Engineer: The target is peptide deformylase 1 from Pseudomonas syringae pv. tomato: MAILNILEFPDSRLRTLAKPVAMVDDGIRQLVDDMFETMYEAPGIGLAATQVNVHKRVVVMDLSEDRSAPMVFINPEIEKLTDEMDQYQEGCLSVPGFYENVDRPQKVRVKALDRDGKPYELVAEGLLAICIQHECDHLNGKLFVDYLSNLKRDRIKKKLEKQHKLNA

The starting binder is a nanobody: EVQLVESGGGLVQPGRSLTLSCAASGFTVSKYSMGWYRQAPGKQRELVAAIHSRRTDYIDSVRGRFTISRDNAKNSIYLQMNSLRPEDTALYYCARHVPGMGGFYEAKYWGQGTQVTVSS

Structure prediction before any mutation:
Amino acid sequence: MAILNILEFPDSRLRTLAKPVAMVDDGIRQLVDDMFETMYEAPGIGLAATQVNVHKRVVVMDLSEDRSAPMVFINPEIEKLTDEMDQYQEGCLSVPGFYENVDRPQKVRVKALDRDGKPYELVAEGLLAICIQHECDHLNGKLFVDYLSNLKRDRIKKKLEKQHKLNA
Amino acid sequence: EVQLVESGGGLVQPGRSLTLSCAASGFTVSKYSMGWYRQAPGKQRELVAAIHSRRTDYIDSVRGRFTISRDNAKNSIYLQMNSLRPEDTALYYCARHVPGMGGFYEAKYWGQGTQVTVSS
Repeated sequence: MAILNILEFPDSRLRTLAKPVAMVDDGIRQLVDDMFETMYEAPGIGLAATQVNVHKRVVVMDLSEDRSAPMVFINPEIEKLTDEMDQYQEGCLSVPGFYENVDRPQKVRVKALDRDGKPYELVAEGLLAICIQHECDHLNGKLFVDYLSNLKRDRIKKKLEKQHKLNA
Repeated sequence: EVQLVESGGGLVQPGRSLTLSCAASGFTVSKYSMGWYRQAPGKQRELVAAIHSRRTDYIDSVRGRFTISRDNAKNSIYLQMNSLRPEDTALYYCARHVPGMGGFYEAKYWGQGTQVTVSS
């Protein structure tokens, strides 16, 4: 049970394509537990393994107020179910302090393995749909800032680089 | 049921200190982000300090003077306020946060508040 270091934009390791988990073993379960601890401590409601410099297709989420609804998505696959879009002001633990509007499909089907390696699926709407799409983008090296104008993205990048130099 | 009860407010002279306490029930304080907020007359309620599991945050006007802390055995959080100024006069509230995307948090559960008055 450990707090992992969260990578921050524009760190190039955030751009790494995550590899599928071949077998959900005790090592993957330990990663899941460490990711939950890291997410809860931040605090956050979702975290992808790419953000902690582990390039495996693992996502954890908990949208509850009281840590009562942990969700694990291993090797998640997303299918868009509607052309209708929701606009949501997204944030990311890897882009601290910035919140910007992003448009995403309002409804998706998610297929994944759970913590025990068992397949499951669900239909996500609302905040769950936003969050799972956001977290799965991380596994493909994509950040929510990639949906923004070049001007906004560059402004965020420069501010974070300045902050990192001051904290170094 | 979530309950937060603040205490320790009062009338003090500038330059003096006060310690505010917030006793929580219905949840374990160590599991949540929590904060102290204040509302001066005619102003909006503002964050003063937040405590997370390993991190604390302060607004600039209180940094170095105020310290937020937690005592897990008493299920309580505290605000130590040193070098008090008339501008610190406000109703002070304890709050439990709910998390959002990207480290966002907002206060959802509030206490009734405790008055701090800093005056000559």

How does it sit, numbering each chain sequentially?

Analyst: Every structure and binding outcome here is computed, not measured. In CDR3, M101 nestles among target I45, Y88, E90, G91, C131 and H134, while K108 pairs with target E65. CDR1 meets target D66 and R67, and CDR2 lies by target E41.

Engineer: Binder S53 touches and hydrogen-bonds to target E41. Does S53Y reduce predicted binding?

Analyst: No, it increases it. The tyrosine rests against target E37, Y40 and R67, probably covering surface that serine cannot reach. This variant becomes the working design.

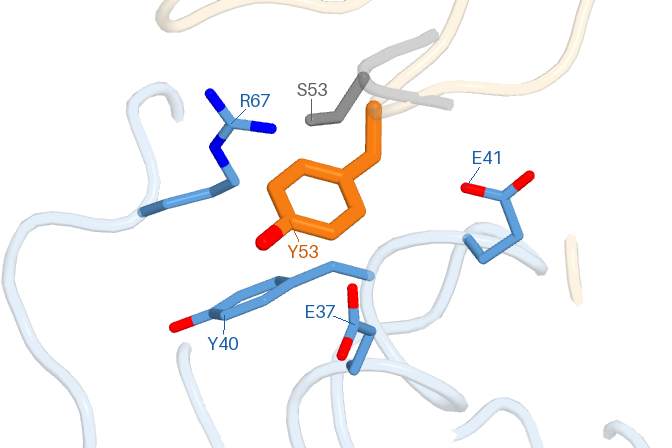
S53Y by target E37, Y40, E41 and R67, old binder overlaid on the new pose, with the old side chain gray, the new orange and target residues blue. Each close-up shows one of several predicted models, with close polar atoms joined by dashes; the text counts only contacts that most of the models share.

Engineer: Binder R55 leans on target E41 and hydrogen-bonds to the backbone there and at A42. Could you check whether R55K gives the target a stronger partner?

Analyst: Yes, a stronger one is predicted. Lysine stays against E41 but loses those side-chain bonds, so the contacts don't explain the gain. The swap is kept.

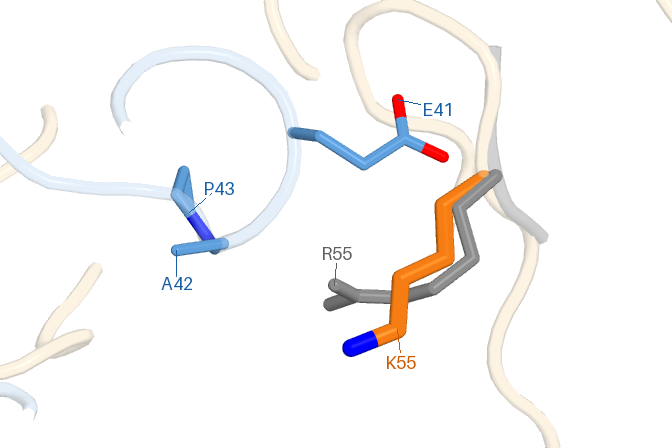
R55K by target E41, A42 and P43.

Engineer: In CDR3, G100 only grazes target G44 and I45. Would the G100L variant bind more weakly than the working design, or more strongly?

Analyst: More strongly, by prediction. Leucine meets target Y99, and binder F104 gains target G97 and F98. The added nonpolar contact seems to outweigh some lost backbone hydrogen bonds. G100L joins the working design.

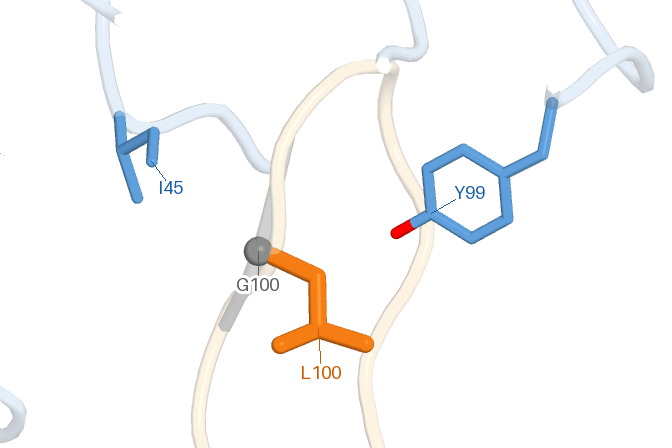
G100L with target I45 and Y99.

Engineer: Binder M101 occupies the pocket lined by target I45, Y88, C131 and H134. Does M101Q weaken binding?

Analyst: Yes, it is predicted to. Glutamine hydrogen-bonds to target H134 and the G91 backbone but loses Y88 and C131. The pocket apparently prefers a greasier side chain, so methionine stays.

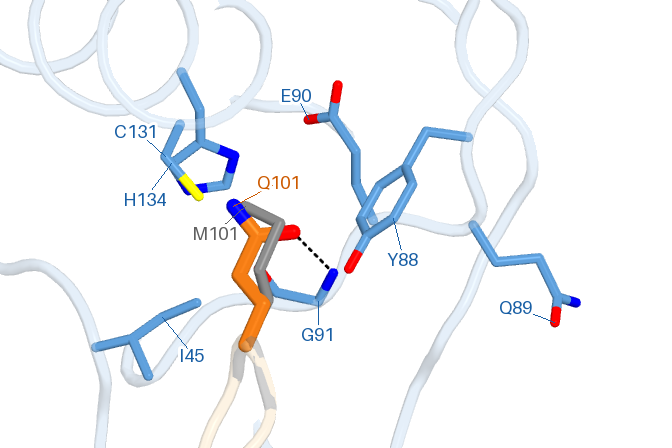
M101Q among target I45, Y88, G91, C131 and H134.

Engineer: Y105 in CDR3 just brushes target P43. Does Y105F reduce binding?

Analyst: No, predicted binding holds. Phenylalanine is equally peripheral, suggesting the hydroxyl matters little. The working design keeps tyrosine.

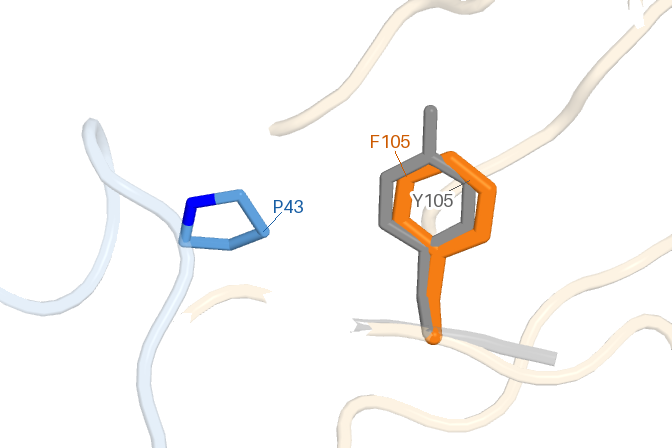
Y105F near target P43.

Engineer: In CDR1, K31 lies against target D66, its backbone bonded to target R67. Does K31E make a stronger partner?

Analyst: No, a weaker one, as modelled. Both contacts persist, but glutamate puts a negative charge beside D66, and the two probably repel. Lysine stays.

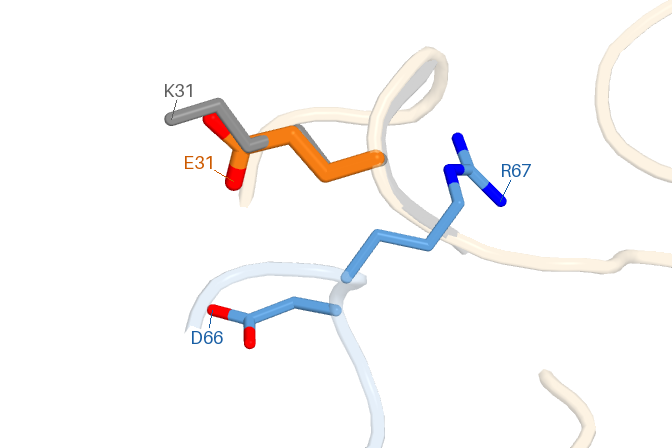
K31E beside target D66 and R67.

Engineer: Binder Y53 now touches target E37, Y40, E41 and R67, with a hydrogen bond to E37. Would the Y53R variant be weaker or stronger?

Analyst: Weaker, the prediction says. Arginine forms salt bridges with E37 and E41 but leaves Y40 and R67, and binder S30 and K31 lose their backbone bonds to R67. Charge pairing seems a poor substitute for the ring's fit, so tyrosine remains.

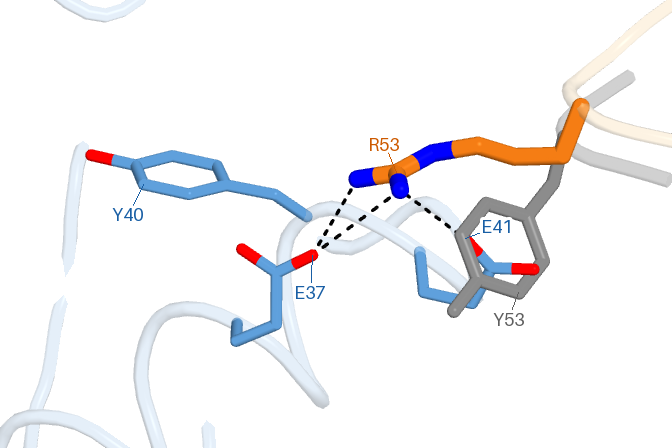
Y53R by target E37, Y40 and E41, old binder overlaid on the new pose.

Engineer: Binder P99, in CDR3, sits on target I45. Does P99V weaken binding?

Analyst: No, computed binding looks unaffected. Valine adds target P43 and G44, while binder L100 loses target Y99, perhaps an even trade. The swap isn't kept.

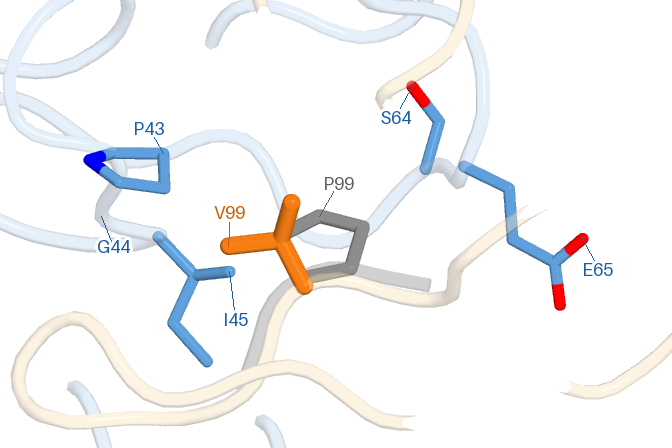
P99V with target P43, G44 and I45.

Engineer: H52 in CDR2 rests on target P43. Does H52L reduce binding?

Analyst: No, binding is expected to hold. Leucine scarcely reaches P43, but binder R54 and K55 gain hydrogen bonds around target E41, which may compensate. Histidine stays.

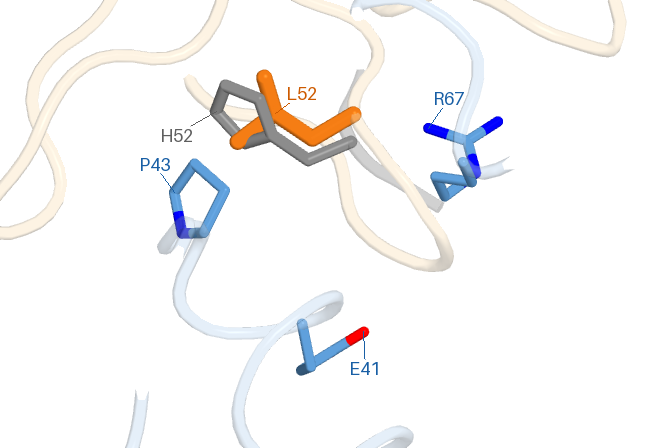
H52L near target E41, P43 and R67.

Engineer: R96 in CDR3 forms a salt bridge with target E65. Could you check whether R96N gives a stronger partner?

Analyst: It gives a weaker one, by prediction. Asparagine, shorter and neutral, finds no lasting contact with the target. Losing the charge pair is the likely cost, so arginine is retained.

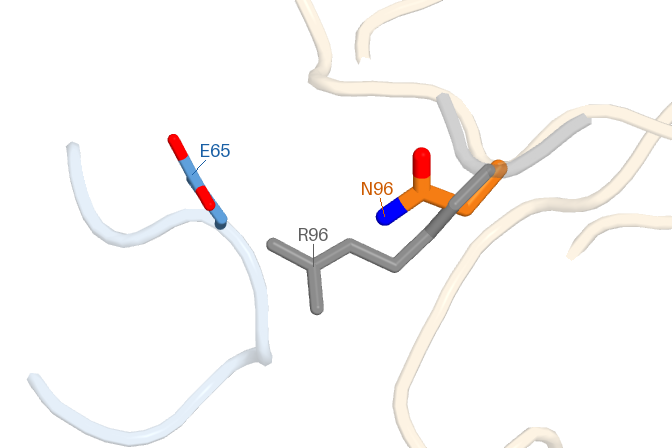
R96N with target E65.

Engineer: Binder L100 lies against target Y99. Would the L100F variant bind more weakly or more strongly?

Analyst: Far more weakly, as modelled. Phenylalanine still meets Y99, but binder F104 loses target G97 and F98, and binder V98 loses target E65. The bulkier ring may displace the rest of CDR3. Leucine stays.

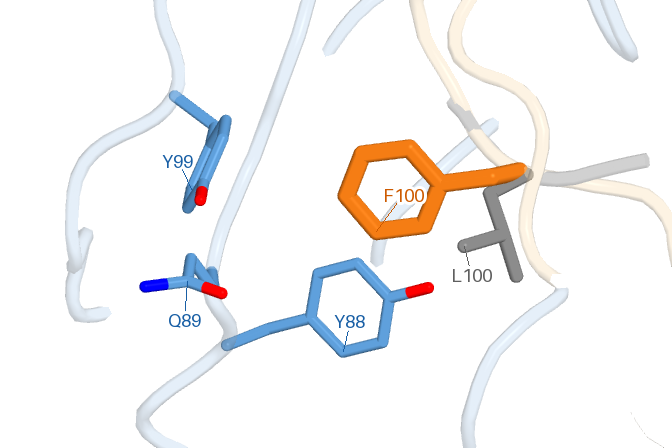
L100F by target Y88, Q89 and Y99.

Engineer: Back to binder Y53, which spans target E37, Y40, E41 and R67: does Y53T weaken binding?

Analyst: Yes, the predicted loss is large. Threonine touches and hydrogen-bonds to E41 alone, and CDR1 loses contacts along target E65 to R67. Like the original serine, it is probably too small to span this patch. Tyrosine is kept.

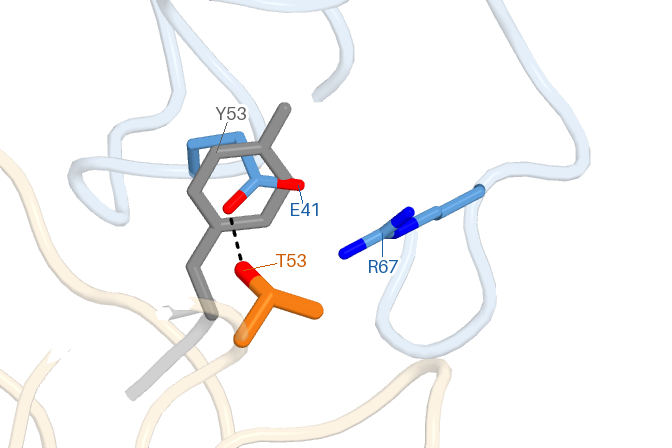
Y53T by target E41 and R67, old binder overlaid on the new pose.

Engineer: Binder H52 still contacts target P43. Does H52S reduce binding?

Analyst: Yes, it reduces predicted binding. Serine leaves P43 and only skims target E41, while binder K31 and L100 lose contacts too. Since leucine was tolerated, some bulk here may steady the pose. Histidine remains.

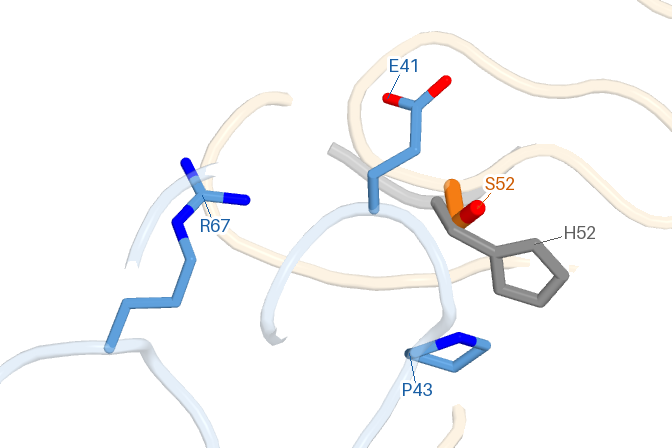
H52S near target E41, P43 and R67.

Engineer: Returning to binder L100 on target Y99, does L100Y make a stronger partner?

Analyst: No, a much weaker one is predicted. Tyrosine keeps Y99 and hydrogen-bonds to target Q89, but binder P99 and M101 lose target I45, and M101 also loses target Y88. Again a ring seems to unsettle the loop, so leucine stays.

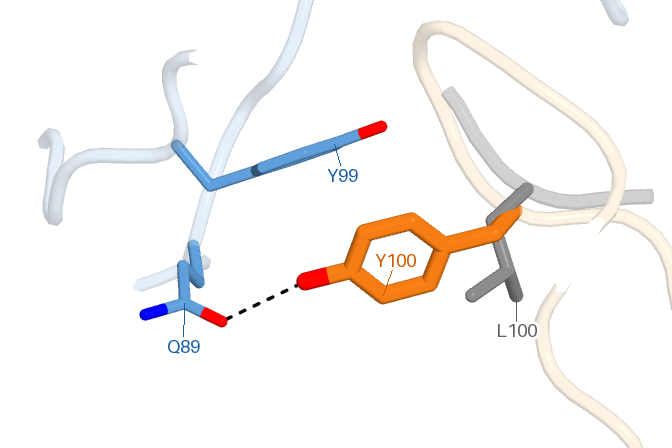
L100Y by target Q89 and Y99.

Engineer: G102 in CDR3 makes only faint contact with target G91, C92 and L93. Would the G102F variant be weaker or stronger?

Analyst: Far weaker, by prediction. No reliable pose emerges, so there are no new contacts to interpret. Possibly the ring has no room, or the loop needs glycine's flexibility. Glycine is retained.

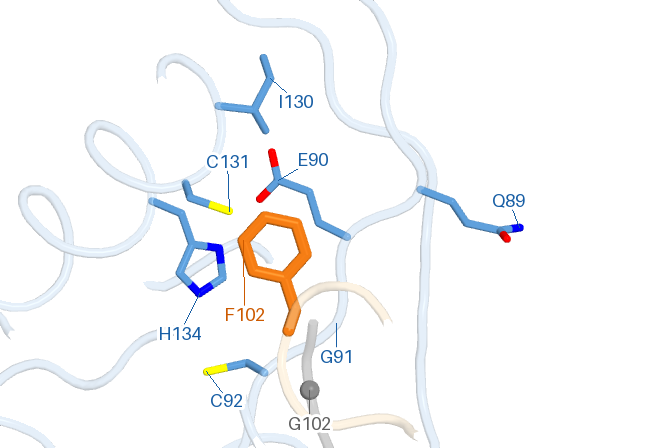
G102F with target G91, C92, C131 and H134.

Engineer: Binder K55 leans on target E41. Does reverting it with K55R weaken binding?

Analyst: No, modelled binding looks unaffected. Arginine regains its bonds to the backbone of target E41 and A42 without evident benefit. Lysine's earlier advantage may depend on context, since it came before G100L. The working design keeps lysine.

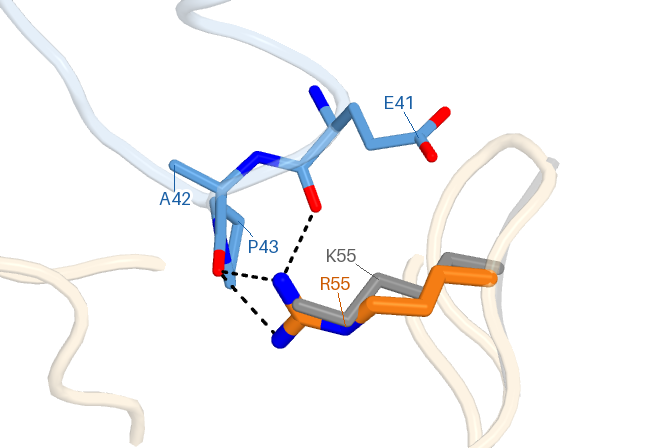
K55R by target E41, A42 and P43.

Engineer: Which design is best overall?

Analyst: The one carrying S53Y, R55K and G100L: EVQLVESGGGLVQPGRSLTLSCAASGFTVSKYSMGWYRQAPGKQRELVAAIHYRKTDYIDSVRGRFTISRDNAKNSIYLQMNSLRPEDTALYYCARHVPLMGGFYEAKYWGQGTQVTVSS

It is predicted to bind far better than the start, with moderate confidence in the modelled interface.

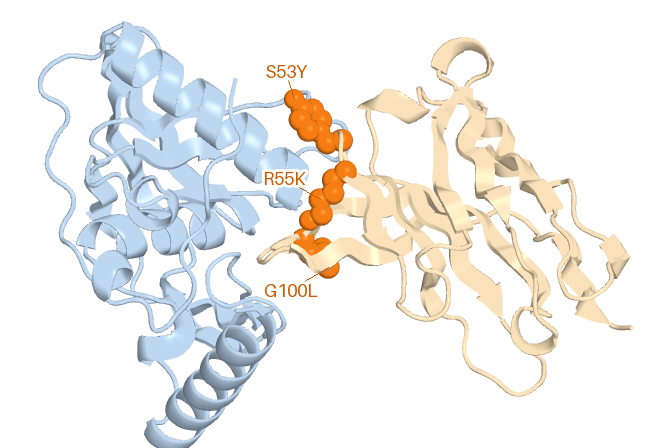
The final complex, target pale blue and binder pale orange, with the side chains from S53Y, R55K and G100L as orange spheres.

Engineer: What does this target want from a binder?

Analyst: The predictions favor a closely fitted, nonpolar stretch of CDR3: methionine at 101 in the pocket by target C131 and H134, leucine at 100 against target Y99, and glycine at 102. In CDR2 they favor tyrosine at 53, across the target helix carrying E37, Y40 and E41, and some bulk at 52. The acidic target pair E65 and D66 suits positive side chains, as at binder 96 and 31. Binder positions 55, 99 and 105 tolerate the modest swaps tried.

The predictions argue against aromatic rings at binder 100 or 102, glutamine at 101, an acid at 31, losing the charge at 96, and small residues at 52 or 53. They also caution against trading a good fit for extra hydrogen bonds or salt bridges, as M101Q, Y53R and L100Y do.